Mutating a minibinder against a PIG-L family deacetylase

The target is a PIG-L family deacetylase from Poribacteria bacterium.

Target sequence: MPVNKLMIVAHPDDETLFGGGELIKHRGEYKVVALDYGNHLMRHKEFICAMELLGVKKWEHWDGEPYKSSTAYNESILIPRIEKVLNEEDWDKVVTHNQGGEYGHYRHISIHNVMARLCPEKLWVFDTCMNSPLDPNIKDRKSEVLEGCYPTQKQVLRWFKWDYERIIKYQQQSKNRPIT

Starting binder sequence: MTKQELAKEMIIELMGGYEEEERKELLNNPKLRKQFIEELKEILKQMKTPGSIYKGNPEELEELIKVLEEISQ

Predicted structure:
Amino acid sequence: MPVNKLMIVAHPDDETLFGGGELIKHRGEYKVVALDYGNHLMRHKEFICAMELLGVKKWEHWDGEPYKSSTAYNESILIPRIEKVLNEEDWDKVVTHNQGGEYGHYRHISIHNVMARLCPEKLWVFDTCMNSPLDPNIKDRKSEVLEGCYPTQKQVLRWFKWDYERIIKYQQQSKNRPIT
Amino acid sequence: MTKQELAKEMIIELMGGYEEEERKELLNNPKLRKQFIEELKEILKQMKTPGSIYKGNPEELEELIKVLEEISQ
């Protein structure tokens, strides 16, 4: 299967929590990039575990931005790094965080804003409010990855339903884009 | 128990995936704490929305939000 789709997320676990069904249904077709915690030994090992179980053979795990305690990424640093990844291939589909950052997370929002600026016509985003049930076999595989690879995140992950997932095409809006 | 000690216990119990340094930063940085409160309020709102991917007991989130707001005053 050619790698012709891209998923960019802020943190190890986001790709499986919000997009695990997509990665499983399109096994072998995605490159996955996680922006934070690439220097963190345990979080990096967890990400590698998930990439292996999901069958993602092309991935990057970045160290985040230099600003500790920052609530958002520095876009001037983020844009050229994202552009480099976007220019690696003529991607068929690019998936990332939604405009509201799922739950208002400023780093999710930063990635969304950069991606919506750089590749709006190919962009798809996670939808946390209009979820659709996953096929049971896909849900079981997603659950195996979350439980088996991300034990340090289990208390946060318990706040989410793992059997629902929706990824929707980004629609560029004029000026009254909802932010929630 | 002090409000700060209660918030620390609730964060450890509910957010055990955070690193110790991240939990300390959250307790000691009003800007990050305000952002975190806003995130919890959005999760709480989405828990009440049919079809949402969020689950759990909204009362736990409401109590955490309350405690975090109290240590911010």

All structures and binding outcomes here are computed predictions, with no experimental measurement behind them.

Step 1. The predicted effect of L32M with G51M is, in a word, neutral. Methionine replaces a leucine in the binder's helix 3 and a flexible glycine in its loop. Neither version can be placed reliably on the target, so there are no contacts to compare. The starting design remains the current lead.

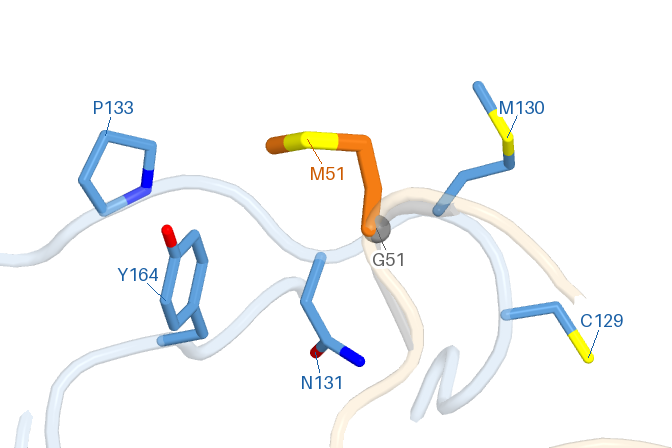
G51M near target Cys129, Met130 and Asn131, with the old side chain gray, the new one orange and target residues blue. The close-ups each come from a single predicted structure, whose polar contacts are dashed; some don't hold up in repeat predictions, and the text doesn't count them.

Step 2. With I53F, the binder is predicted to bind much like the current lead. A pose does emerge, in which the new loop phenylalanine lies against target Leu17, Phe18, Thr128 and Phe160, and its backbone hydrogen-bonds to those of Thr128 and Lys161. These largely hydrophobic neighbors suit an aromatic ring, but the contacts bring no clear gain, and Ile53 stays.

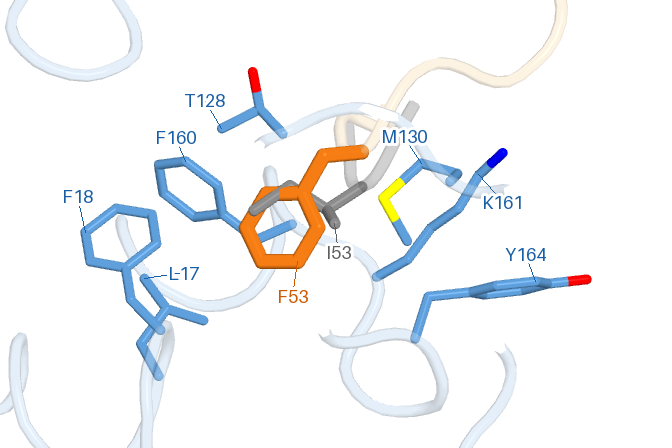
I53F among target Leu17, Phe18, Thr128 and Phe160.

Step 3. When E13Y and Y54K are present, the binder's hold is expected to loosen. Helix 1 trades a negative charge for a ring, while the loop trades a ring for a positive charge. With no trustworthy pose before or after, the loss has no structural explanation. Both mutations are discarded.

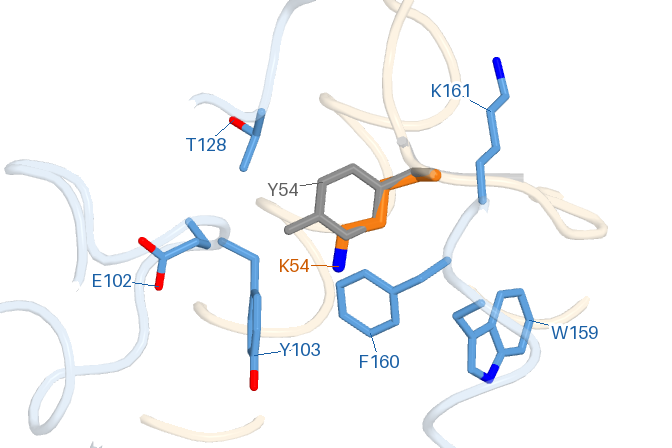
Y54K near target Tyr103, Trp159 and Phe160.

Step 4. In a word, S52P is predicted to be neutral. The binder, previously without a settled position, now rests its rigid loop proline against target Met130, Asn131 and Tyr164. This does not translate into an advantage, so Ser52 is retained.

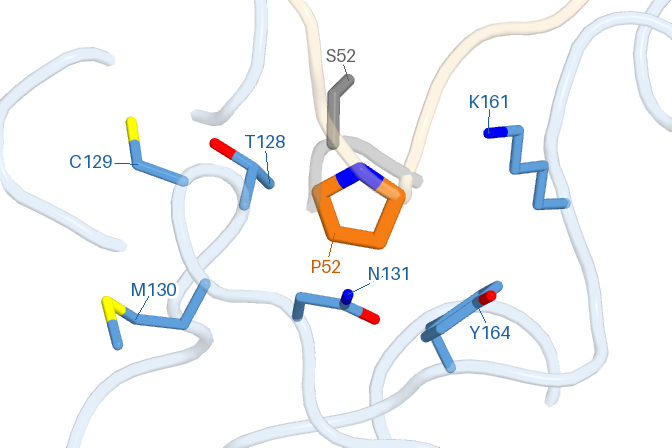
S52P beside target Met130, Asn131 and Tyr164.

Step 5. As for E42S, predicted binding matches that of the current lead. The mutation shortens a helix 3 side chain and removes its charge. A pose appears with the serine against target Tyr103, but the design is no better for it and is set aside.

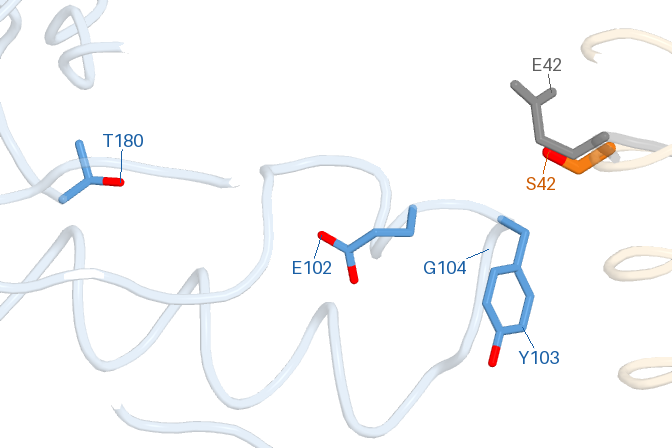
E42S beside target Glu102, Tyr103 and Gly104.

Step 6. Given E42T and K55W together, the modelled hold stays about the same. Two charged binder residues give way to a small polar one in helix 3 and a large aromatic one in the loop. Placement on the target remains uncertain, and neither mutation is kept.

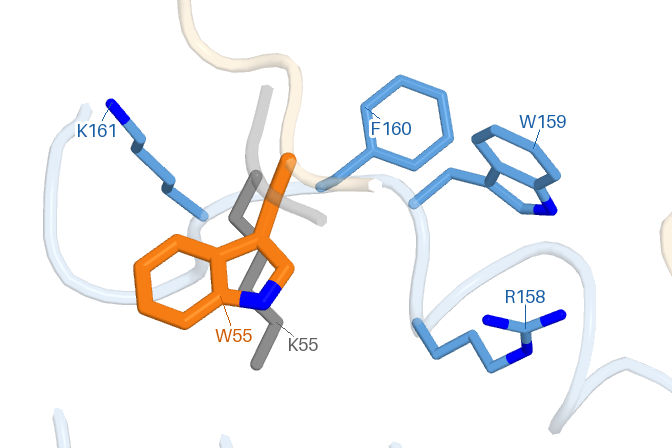
K55W near target Arg158, Trp159, Phe160 and Lys161.

Step 7. The prediction for Y18D is easily summarized: far better. The binder now adopts a well-defined pose in which Asp18, in the loop after helix 1, forms a salt bridge with target Arg43. A carboxylate complements arginine's positive charge as neutral tyrosine cannot, which may help settle the binder's orientation. This design becomes the current lead.

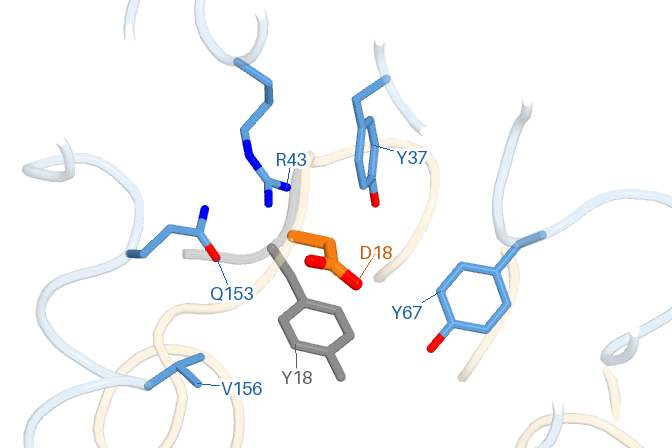
Y18D with target Tyr37, Arg43 and Tyr67.

Step 8. With S52P, now on the Asp18 background, the binder is predicted to bind more loosely. Ser52 makes a backbone hydrogen bond to target Lys161, whereas proline, which lacks an amide hydrogen, only rests against Met130. Binder Gln46 and Gly51 lose hydrogen bonds to target Thr128 and Met130, and binder Ile53 leaves target Phe18. New contacts with target Ser69, Tyr106 and Trp159 apparently do not compensate. Proline seems to disturb a loop arrangement that the unsettled design in step 4 had yet to establish, and it is rejected.

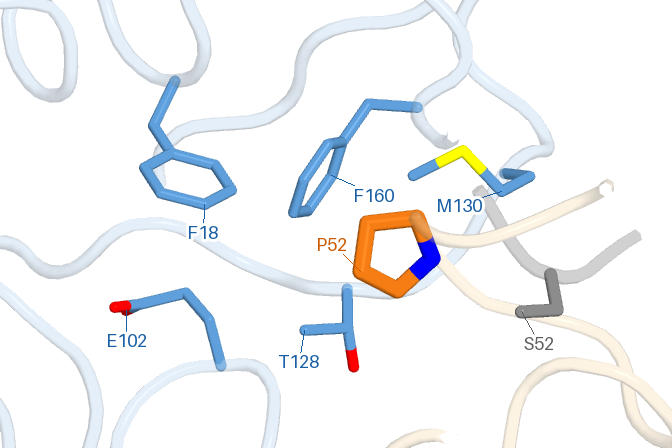
S52P, with the old binder laid onto the new pose, near target Phe18, Thr128, Met130 and Phe160.

Step 9. If I12Y and D18L are both present, the predicted hold weakens. Position 12, in helix 1, only grazes target Gln155 with either side chain. Leu18 cannot form the salt bridge to target Arg43 and finds no lasting partner. The lost charge pair is a plausible cause, although the tyrosine may contribute. The current lead stands.

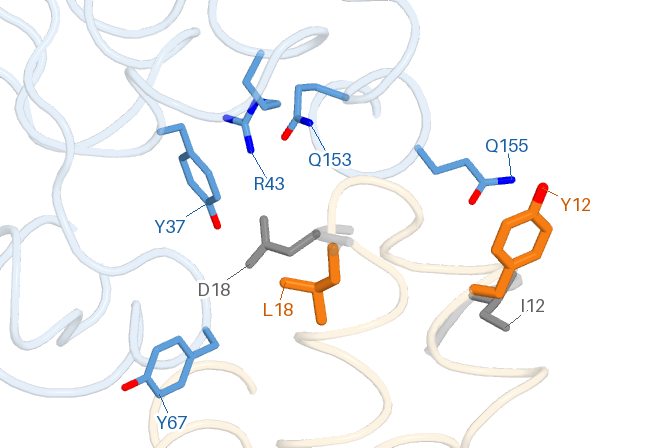
D18L and I12Y with target Tyr37, Arg43 and Gln155.

Step 10. One word covers the predicted effect of Y54T: neutral. The binder's loop tyrosine lies against target Tyr103, Thr128 and Phe160, while the smaller threonine just brushes Trp159 and Phe160. Elsewhere, hydrogen bonds to target Thr128 and Lys161 disappear as others form to Tyr106, and binder Glu19 meets target Tyr37. The gains may offset the losses, and the mutation is not adopted.

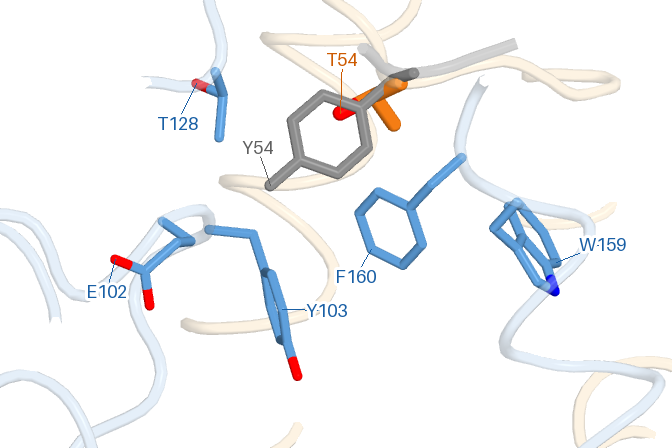
Y54T near target Tyr103, Thr128, Trp159 and Phe160.

Step 11. As for E25K with K55L, the binder is predicted to bind far more loosely. Glu25, in helix 2, has no persistent target partner. Lys55, in the loop, makes a backbone hydrogen bond with target Trp159 and lies along Trp159, Phe160 and Lys161. After mutation, the pose is no longer reliable. Either the shorter, branched leucine or the charge reversal could be responsible, and both are dropped.

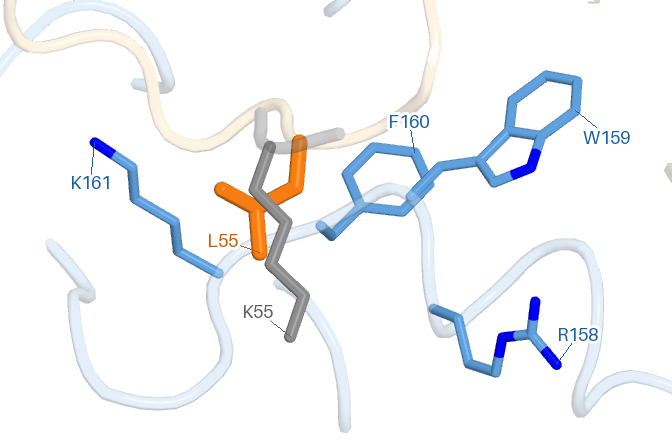
K55L near target Trp159, Phe160 and Lys161.

Step 12. With I12N in place, the hold is expected to slacken. Both residues make only glancing contact with target Gln155, but nearby binder Met15 loses its contact with target Trp159. Isoleucine may help position helix 1 in a way that polar asparagine, and perhaps the bulky tyrosine of step 9, cannot. Ile12 stays.

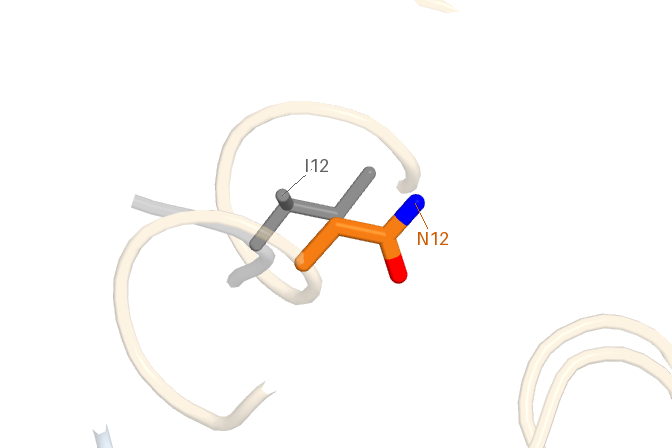
I12N, with no target residue close enough to be drawn.

Step 13. In a word, M15F with I43M is predicted to be better. In helix 1, Phe15 keeps methionine's contact with target Trp159, though not its backbone hydrogen bond with Val156. In helix 3, Met43 keeps isoleucine's contact with target Tyr103 and also reaches Trp159. Binder Gly51 loses its backbone bond with target Met130. Fuller hydrophobic enclosure of the tryptophan probably outweighs the lost bonds, but neither mutation can be credited alone. Both enter the current lead.

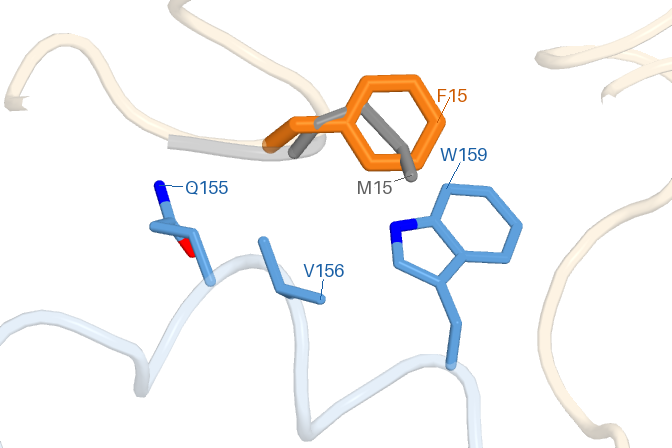
M15F beside target Gln155, Val156 and Trp159.

Step 14. With Y54I, the binder is predicted to bind more tightly. Isoleucine gives up tyrosine's contacts with target Tyr103 and Thr128 and retains the one with Phe160, so the gain is not a matter of added contacts. A compact hydrophobic group may fit here better than a large ring, the smaller polar threonine or the charged lysine tried alongside E13Y. The mutation is carried forward.

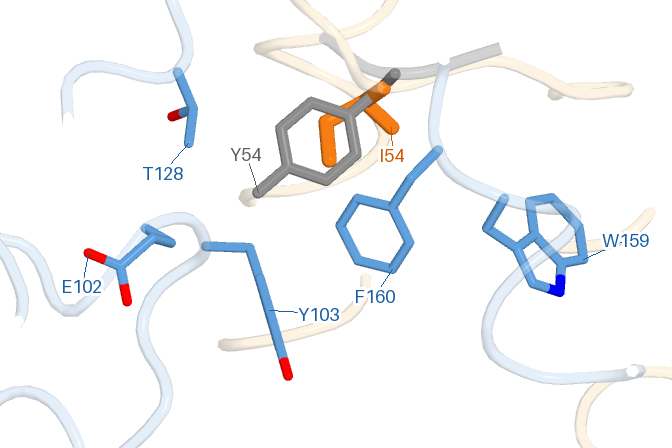
Y54I near target Tyr103, Thr128 and Phe160.

Step 15. Given Q35L, the computed hold is essentially unchanged. Both helix 3 side chains lie against target Tyr106, and leucine also reaches Thr71. This partly polar patch appears to accept either chemistry, and Gln35 is retained.

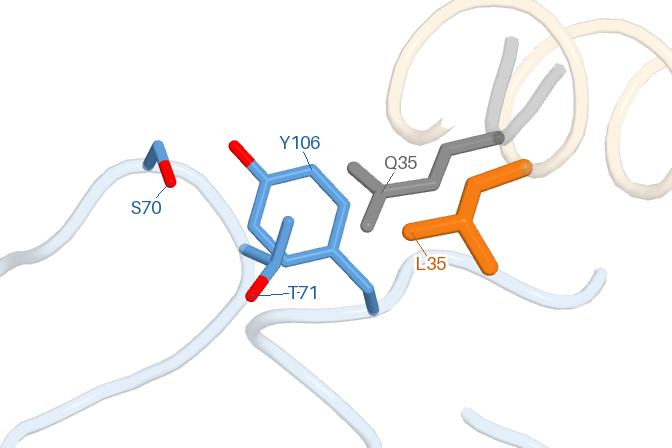
Q35L beside target Ser70, Thr71 and Tyr106.

Step 16. The one-word prediction for E60R is worse. Glu60, in helix 4, sits at the fringe of target Arg158 and Trp159, whereas arginine keeps no stable contact. Binder Glu13 loses its hydrogen bond to target Gln155, and binder Gln46 loses those to Glu102 and Thr128, while new contacts form with target Gly104, Thr152 and Val156. Repulsion from Arg158 may be shifting the binder. Glu60 stays.

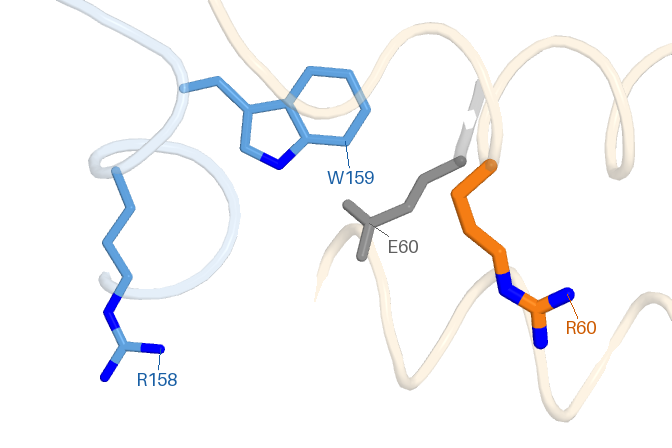
E60R near target Arg158 and Trp159.

Step 17. As for K55W alone, predicted binding is on a par with the current lead. Tryptophan preserves lysine's backbone bond with target Trp159 and its contacts with Trp159, Phe160 and Lys161. It adds a hydrogen bond to the backbone of target Arg158, but binder Ser52 loses its bond to target Lys161. The exchange seems even, and Lys55 is kept.

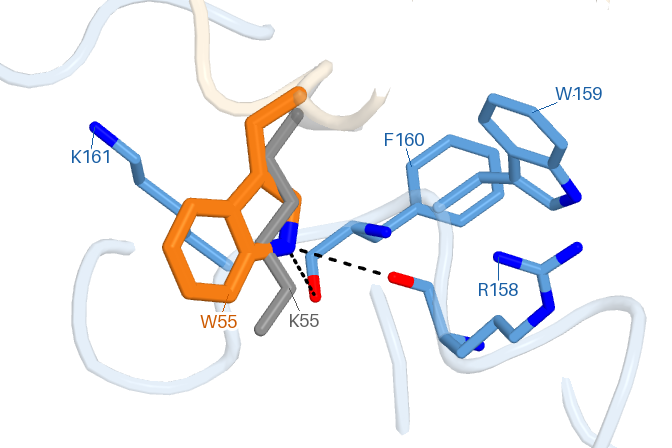
K55W against target Arg158, Trp159, Phe160 and Lys161.

Step 18. Provided E19D and Q35L are present, the hold is expected to remain as it is. In the binder's loop, Glu19 has no regular partner, and the shorter aspartate only skims target Tyr37. Leu35 again adds target Thr71 to the contact with Tyr106, without evident benefit. Neither mutation is adopted.

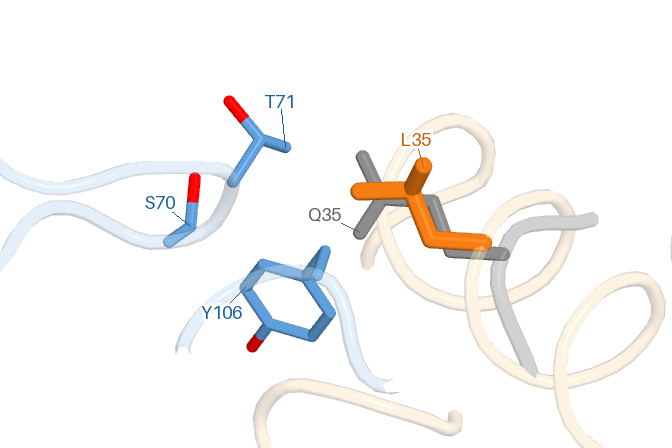
Q35L with target Ser70, Thr71 and Tyr106.

The best design overall is the lead from step 14, carrying M15F, Y18D, I43M and Y54I. It is predicted to bind far better than the starting design, with a confidently modelled interface.

Final binder sequence: MTKQELAKEMIIELFGGDEEEERKELLNNPKLRKQFIEELKEMLKQMKTPGSIIKGNPEELEELIKVLEEISQ

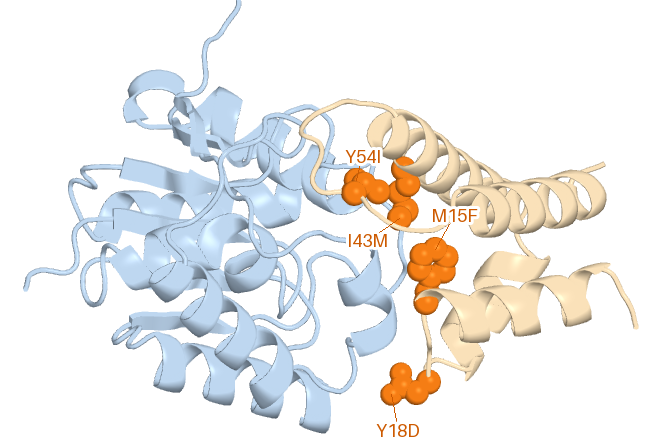
The final complex, with the target pale blue, the binder pale orange and side chains that differ from the start as orange spheres.

The predictions favor a binder that surrounds target Trp159 with hydrophobic side chains, here Leu14, Phe15, Met43, Met47 and Leu61. They also favor a loop that lies along target Trp159 to Lys161, making backbone hydrogen bonds from positions 52, 53 and 55. Binder Ile53 sits among target Phe18, Thr128, Phe160 and Tyr164, position 54 does best with compact, hydrophobic isoleucine, and position 55 accepts lysine or tryptophan.

Polar groups complete the modelled interface. Binder Gln46 hydrogen-bonds to target Glu102 and Thr128, binder Glu38 bonds to target Tyr106, and the backbone of binder helix 1 bonds to target Gln155, Arg158 and Trp159. Aspartate at binder position 18 gives the largest predicted gain, although its salt bridge with target Arg43 is not among the final design's contacts.

The predictions argue against proline at binder position 52 once the loop is seated, asparagine at 12, and arginine at 60 near target Arg158. The pairs E13Y with Y54K, I12Y with D18L, and especially E25K with K55L are also disfavored.